The target is a PIN domain-containing protein from Candidatus Woykebacteria.

Target sequence: MKLVLDASIILKLVRTENEEDQQIALDILKAFQDNKIDILLPNFWVFEIGNALVTRNVENFVTLYDFLLTVEFPTYTFKSGELISIGELAKEYKVSFYDASYHYLARLTSSTLVTADEKYFEKVKDIGNIRLLKDLELPD

Starting nanobody (VHH), numbered sequentially along the chain: EVQLVESGGGLVQAGGSLRLSCAASGSIASVLITGWYRQAPGKQRVVVASILRGVLTRYSNSVKGRFTISRDNAKNTVYLQMNSLKPEDTAVYYCWLDLTTGGEYWGQGTQVTVSS

The predicted pose of the binder on its target:
């Protein structure tokens, strides 16, 4: 099973309020650490998460960001032609360039984008290669 | 306010094992990150191992494969199993946690001494 996680999934791990579906997000990361699944992220995920932690007034930013960086997720660097295609996808579905980048990566690599964003999911489900976090079933 | 009490330190021969325990005065189920730091004489305190929400583990390269962190929520206790100990592991080991509500808490430390 090959997954692409959007930022909303990663942020559930570091948010400590009773986040909806937080246990499923934890199970994904445990499965990855146990080599039961593969995860691939766009190389810019670090900037997106860093910005989210800063702008959401996350306490203990240094500790949380350092921890996430040391998980050592595999990353992908898009080529210029791929960036153009991402832009076309974003324009077609009226979604952000960043959201389209995660989704494009999932399509490019025959992976599944996992998102907690139901509004995004409803806009783009016809593209395929996407699953809501709450509906994800992990291998044993 | 959370209080952390470490135990299990001591003197051990190189190649030996120790198990450190860190008992917390409150529930650690809501703790975001907890773990162990160590401070050798004249050195800065550095991370040894940590565990995110009781699930995702991280180890420093110097201890990976030899040390294992675990958490028992029912006992409000975090463990560090230390195997294949080396003289370089000699340090004061501190239990540490970071709460979701803010602030980090430290234990008072337990001495681990590994003799050659």
């Amino acid at each position: 099973m090959k997954l692409v996680l959007d930022a909303s999934i990663i942020l559930k791990l570091v948010r400590t309020e009773n986040e909806e579906d937080q246990q499923i997000a934890l199970d994904i990361l445990k499965a990855f650490q146990d080599n039961k699944i593969d995860i691939l992220l766009p190389n810019f995920w670090v900037f997106e998460i860093g910005n989210a932690l800063v702008t959401r007034n996350v306490e203990n930013f240094v500790t949380l960001y350092d921890f996430l960086l040391t998980v050592e997720f595999p990353t992908y660097t898009f080529k210029s032609g791929e960036l153009i295609s991402i832009g076309e996808l974003a324009k077609e579905y009226k979604v952000s360039f960043y959201d389209a980048s995660y989704h494009y990566l999932a399509r490019l690599t025959s992976s599944t984008l996992v998102t907690a964003d139901e509004k995004y999911f409803e806009k783009v489900k016809d593209i395929g290669n996407i699953r809501l976090l709450k509906d994800l079933e992990l291998p044993d | 306010e959370v209080q952390l009490v470490e135990s299990g330190g001591g003197l051990v021969q190189a190649g030996g094992s120790l198990r450190l325990s860190c008992a917390a005065s409150g529930s650690i189920a809501s703790v975001l990150i907890t773990g162990w730091y160590r401070q050798a004489p004249g050195k800065q305190r550095v991370v040894v191992a940590s565990i995110l929400r009781g699930v995702l583990t991280r180890y420093s390269n110097s201890v990976k494969g030899r040390f294992t962190i675990s958490r028992d929520n029912a006992k409000n206790t975090v463990y560090l199993q230390m195997n294949s100990l080396k003289p370089e592991d000699t340090a004061v080991y501190y239990c540490w946690l970071d709460l979701t509500t803010g602030g980090e808490y430290w234990g008072q430390g337990t001495q681990v001494t590994v003799s050659s």

All structures and binding outcomes described here are computed predictions, not measurements.

## Mutant 1: L56->V

The L56->V mutant's predicted affinity for the target increases. In CDR2, leucine packs against target L29, Q33 and F67; the shorter valine gives up polar Q33 but keeps both hydrophobic partners. Binder R53 gains target Q22 and binder K64 forms a salt bridge with target E72, which may outweigh binder L32 losing target V14. This mutant becomes the parent for subsequent changes.

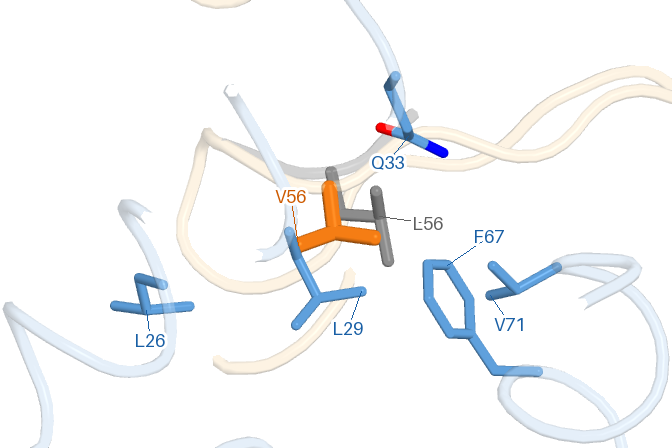
L56->V beside target L29, Q33 and F67, with the old side chain gray, the new one orange and target residues blue. Dashes in these pictures mark polar contacts in a single prediction; the text goes by what most predictions agree on, which may be fewer bonds.

## Mutant 2: R53->K

For R53->K, the model predicts severely impaired binding. This CDR2 arginine hydrogen-bonds to the target backbone at L13 and R15 and lies against Q22 and L26. The mutant has no reliable bound pose, perhaps because lysine lacks arginine's reach and spread of hydrogen-bond donors.

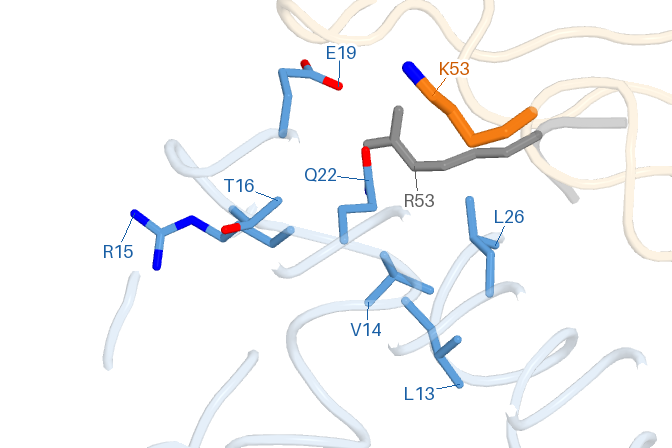
R53->K near target L13, R15, Q22 and L26.

## Mutant 3: T34->E

The computed verdict on T34->E is a loss. Neither residue at this CDR1 position makes a lasting contact with the target, so the contacts do not explain the result.

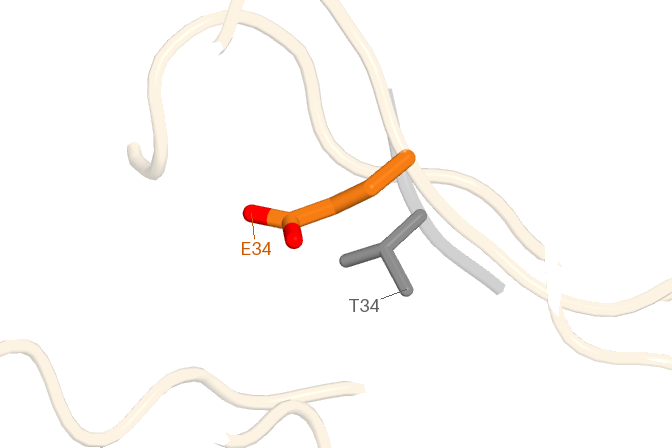
T34->E, with no target residue near enough to draw.

## Mutant 4: I33->Q

The I33->Q mutant's modelled affinity decreases. The CDR1 isoleucine sits against target L64 and F67; glutamine keeps F67 and trades L64 for a hydrogen bond to the T63 backbone. Binder L32 and Y37 gain contacts, but binder S50 leaves target F67 and binder R53 loses its backbone bonds. A polar amide may suit this hydrophobic patch poorly.

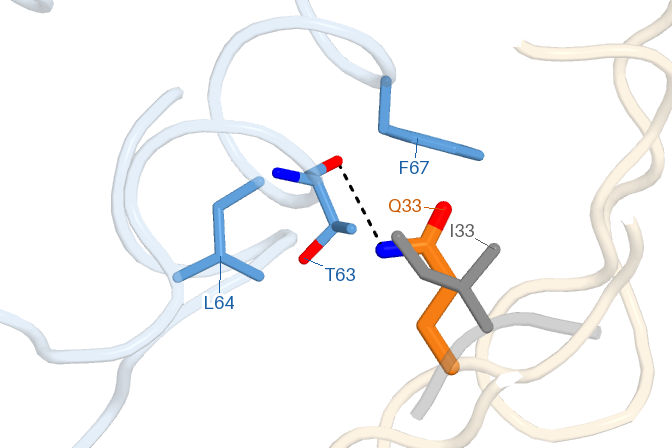
I33->Q beside target T63, L64 and F67.

## Mutant 5: L52->Y

For L52->Y, the model indicates impaired binding. The CDR2 leucine contacts target L13 and F67, whereas tyrosine hydrogen-bonds to the L13 backbone and meets L26, L64 and F67. The larger ring may displace its neighbours: binder I33 and S50 lose target F67, and binder R53 loses its bond to target L13.

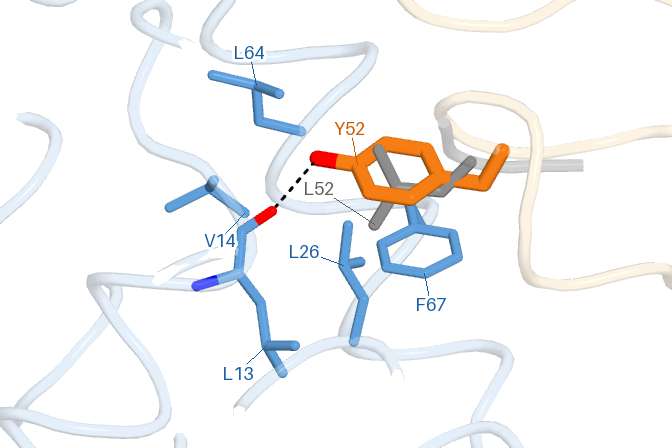
L52->Y among target L13, L26, L64 and F67.

## Mutant 6: V55->T

V55->T is evaluated as a large predicted loss. The CDR2 valine rests against target L26 and K30, and the mutant cannot be placed with confidence. Threonine is similar in shape, so the likely cost is a hydroxyl where a methyl group met nonpolar surface.

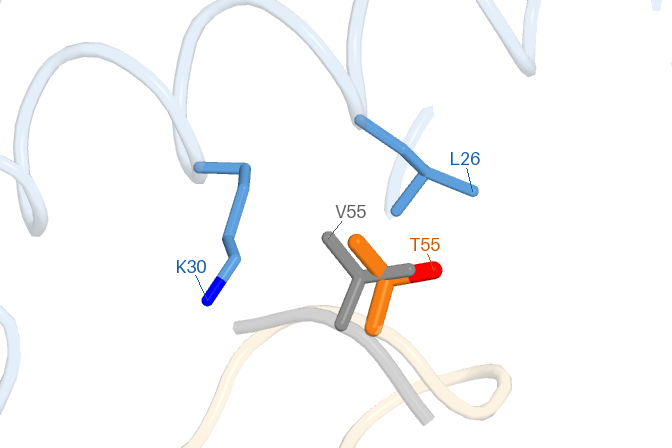
V55->T beside target L26 and K30.

## Mutant 7: T57->N

The T57->N mutant's predicted affinity falls sharply. This CDR2 threonine hydrogen-bonds to target Q33 through both backbone and side chain. Asparagine is also polar but yields no dependable complex, suggesting that the geometry of this pairing matters.

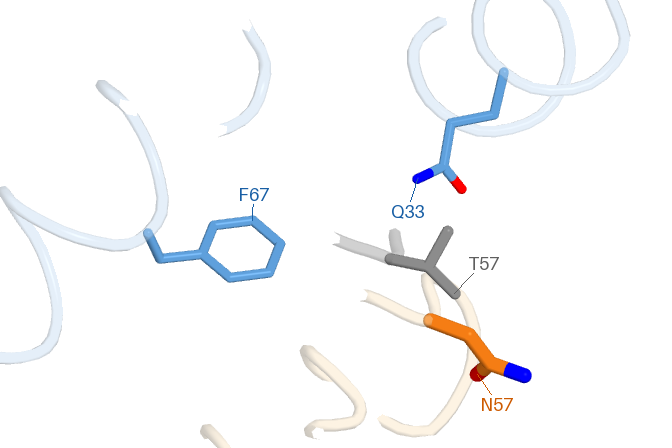
T57->N near target Q33 and F67.

## Mutant 8: V55->K

Modelling of V55->K gives weaker binding. Lysine exchanges packing against target L26 and K30 for a salt bridge with D27. Despite some gains elsewhere, binder S50 and V56 lose target F67, and binder R53 loses its bond to target R15. As with threonine, a polar group appears to be a poor substitute for valine's packing.

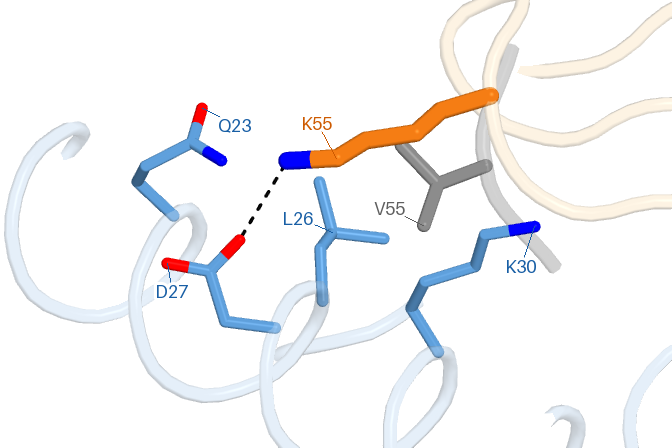
V55->K near target L26, D27 and K30.

## Mutant 9: I51->M

The predicted verdict on I51->M is a loss. Both residues at this CDR2 position only graze target F67. The effect is probably indirect, since binder T57 loses a hydrogen bond to target Q33 and binder K64 loses its salt bridge with target E72.

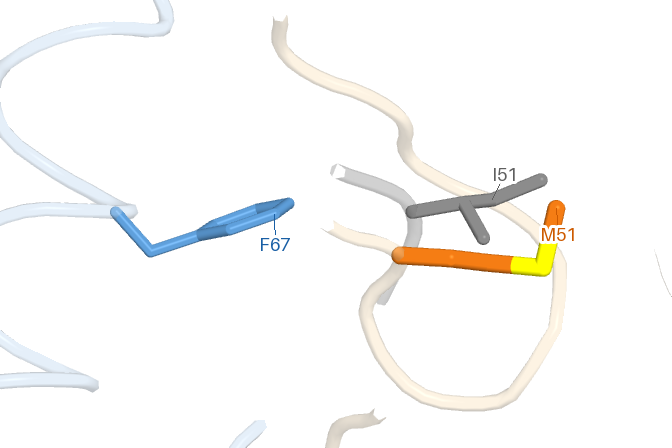
I51->M near target F67.

## Mutant 10: I51->D

The I51->D mutant's computed affinity drops steeply, and no reliable pose emerges. Isoleucine's marginal contact with target F67 cannot account for this. Together with the methionine result, it suggests that I51 supports the shape of CDR2.

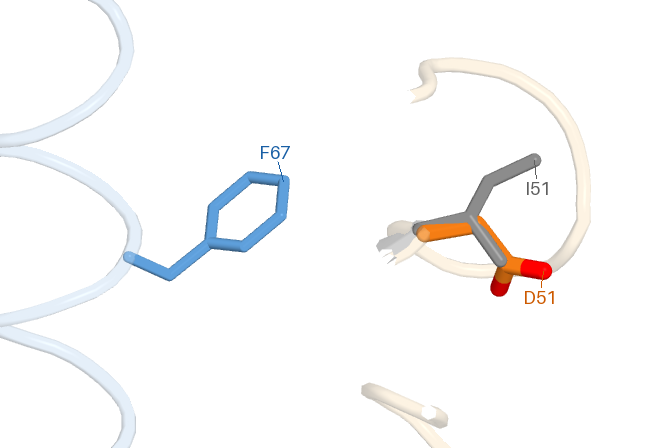
I51->D near target F67.

## Mutant 11: L52->E

For L52->E, the model predicts greatly impaired binding. Leucine's packing against target L13 and F67 gives way to an uncertain pose. Burying a carboxylate between these hydrophobic residues is probably costly, more so than accommodating tyrosine's bulk.

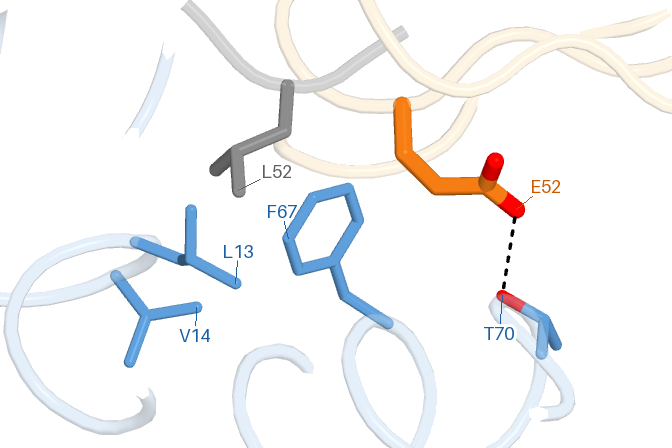
L52->E among target L13, V14, F67 and T70.

## Mutant 12: R53->S

R53->S comes out as a large predicted loss. The model finds no convincing placement, probably because serine is too short to replace arginine's bonds to the target backbone at L13 and R15 or its packing against Q22 and L26.

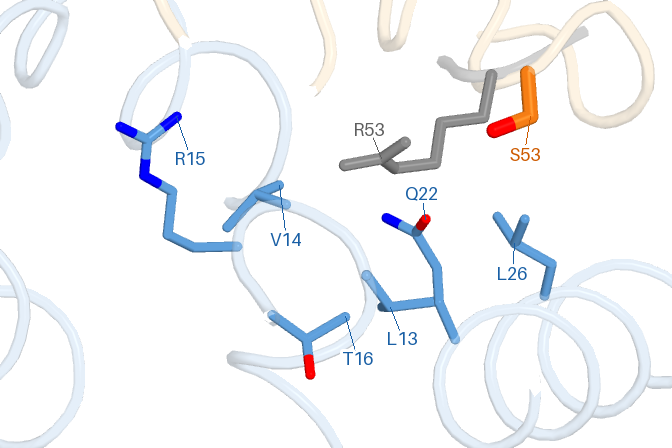
R53->S near target L13, R15, Q22 and L26.

## Mutant 13: S50->G

The S50->G mutant's predicted affinity rises. The CDR2 serine packs against target F67, which glycine only brushes. Binder framework residue Y37 now contacts target T63 and hydrogen-bonds to D66, while binder L32 moves from target L64 to V14. Removing the side chain may let the binder settle differently, even though R53 gives up its bonds to the target backbone. This mutant, carrying V56 and G50, becomes the parent.

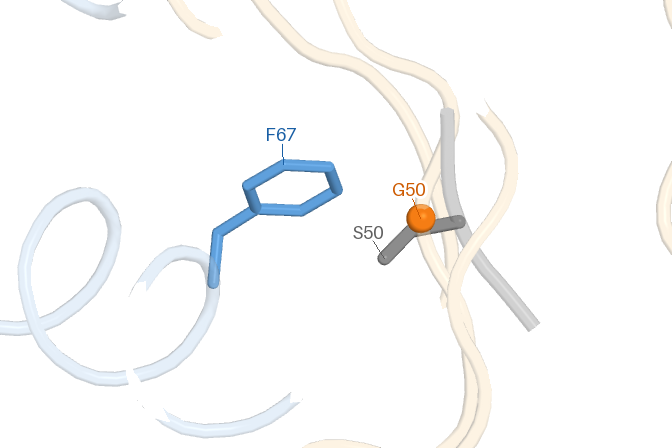
S50->G beside target F67.

## Mutant 14: R53->K

On the new parent, the model predicts impaired binding for R53->K. Arginine here hydrogen-bonds to target Q22 and lies against L26; lysine retains only L26. The penalty is milder than in mutant 2, possibly because this parent depends less on R53.

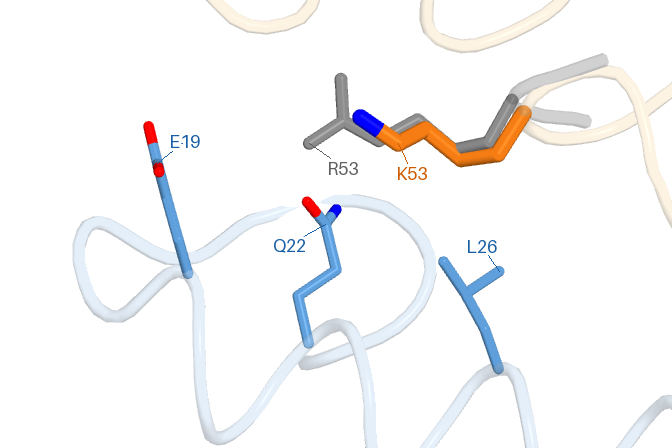
R53->K near target E19, Q22 and L26.

## Mutant 15: G102->P

The computed verdict on G102->P is a large loss. This CDR3 glycine makes only glancing contact with target E59 and N60, yet the mutant has no trustworthy pose. Proline's rigid backbone may distort the loop.

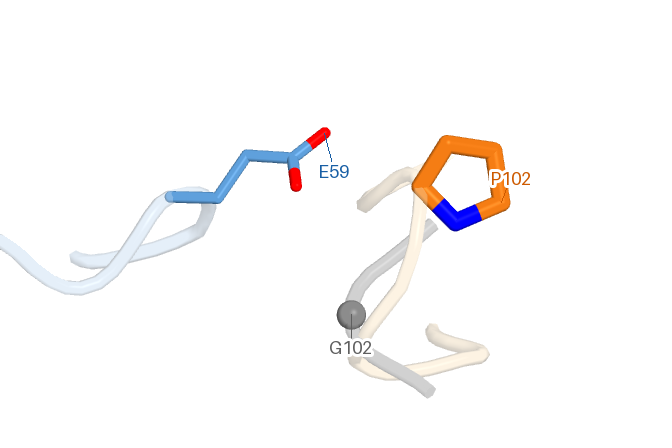
G102->P laid onto the parent's pose, near target E59.

## Mutant 16: R53->V

The R53->V mutant's expected affinity decreases. Like lysine, valine keeps the contact with target L26 but lacks the hydrogen bond to Q22, suggesting that packing alone is insufficient here.

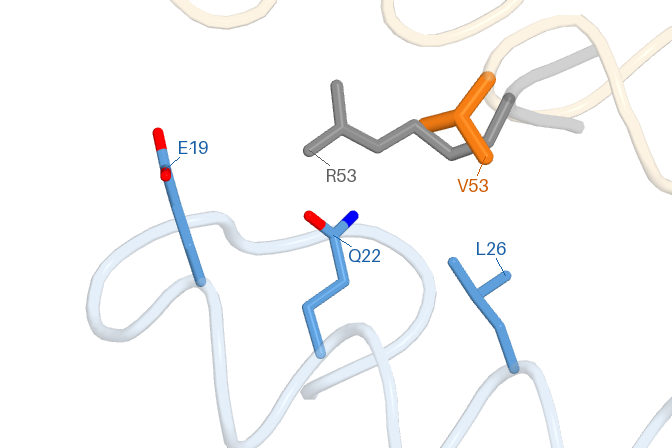
R53->V near target E19, Q22 and L26.

## Mutant 17: R58->G

For R58->G, the model predicts greatly improved binding. The CDR2 arginine contacts target F67, T70 and V71 and hydrogen-bonds to the backbone of the latter two; glycine scarcely reaches F67 and T70. Binder L52 also loses target L26, and binder N61 its hydrogen bond to target E72. However, binder I33 gains target L64, and binder R53 recovers its bonds to the target backbone at L13 and R15. The bulky arginine may have prevented a better overall fit. The change is kept.

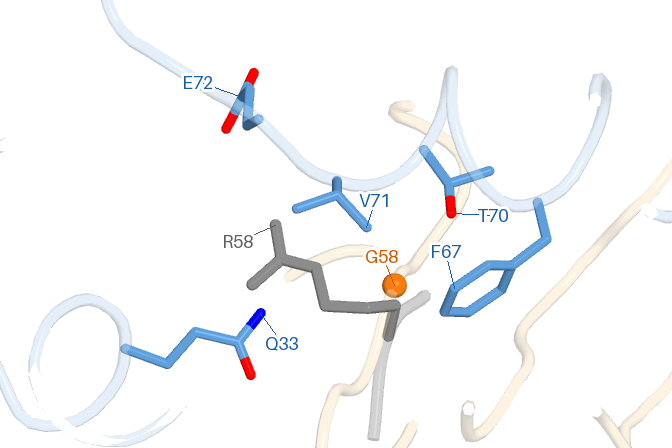
R58->G near target F67, T70, V71 and E72.

## The resulting design

The best design is mutant 17, which combines L56->V, S50->G and R58->G. Its modelled interface is confident, and it is predicted to bind far better than the starting nanobody.

Final sequence: EVQLVESGGGLVQAGGSLRLSCAASGSIASVLITGWYRQAPGKQRVVVAGILRGVVTGYSNSVKGRFTISRDNAKNTVYLQMNSLKPEDTAVYYCWLDLTTGGEYWGQGTQVTVSS

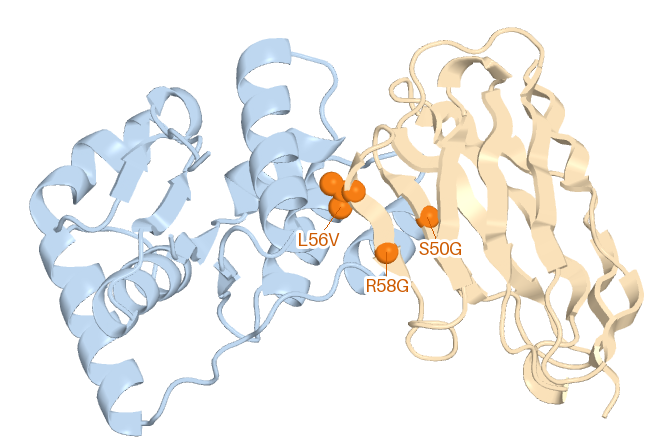
The final complex, with the target pale blue, the binder pale orange and the changed side chains as orange spheres.

## What the target favors

The predictions favor medium-sized aliphatic side chains around target F67 and the neighbouring helical surface. Binder I33 covers target L64 and F67, binder L52 covers L13 and F67, binder V55 meets K30, and binder V56 meets L29 and V71. Glycine is favored at binder positions 50 and 58, where removing a side chain improves predicted binding despite the loss of direct contacts.

Around this patch, the predictions favor arginine at binder position 53, bonding to target Q22 and the L13 and R15 backbone, and threonine at 57, paired with target Q33. In the final model, binder Y37, K64 and D98 add polar links to target D66, E72 and N60, respectively, and binder W96 and W106 lie against target T63, although no mutant tests these positions.

The predictions disfavor polar or charged replacements at binder positions 33, 52 and 55, including bulky tyrosine at 52, even when they form a new hydrogen bond or salt bridge. They also disfavor every replacement tried for R53 and T57, and those tried at T34, I51 and G102, which hardly contact the target but may maintain the binder's shape.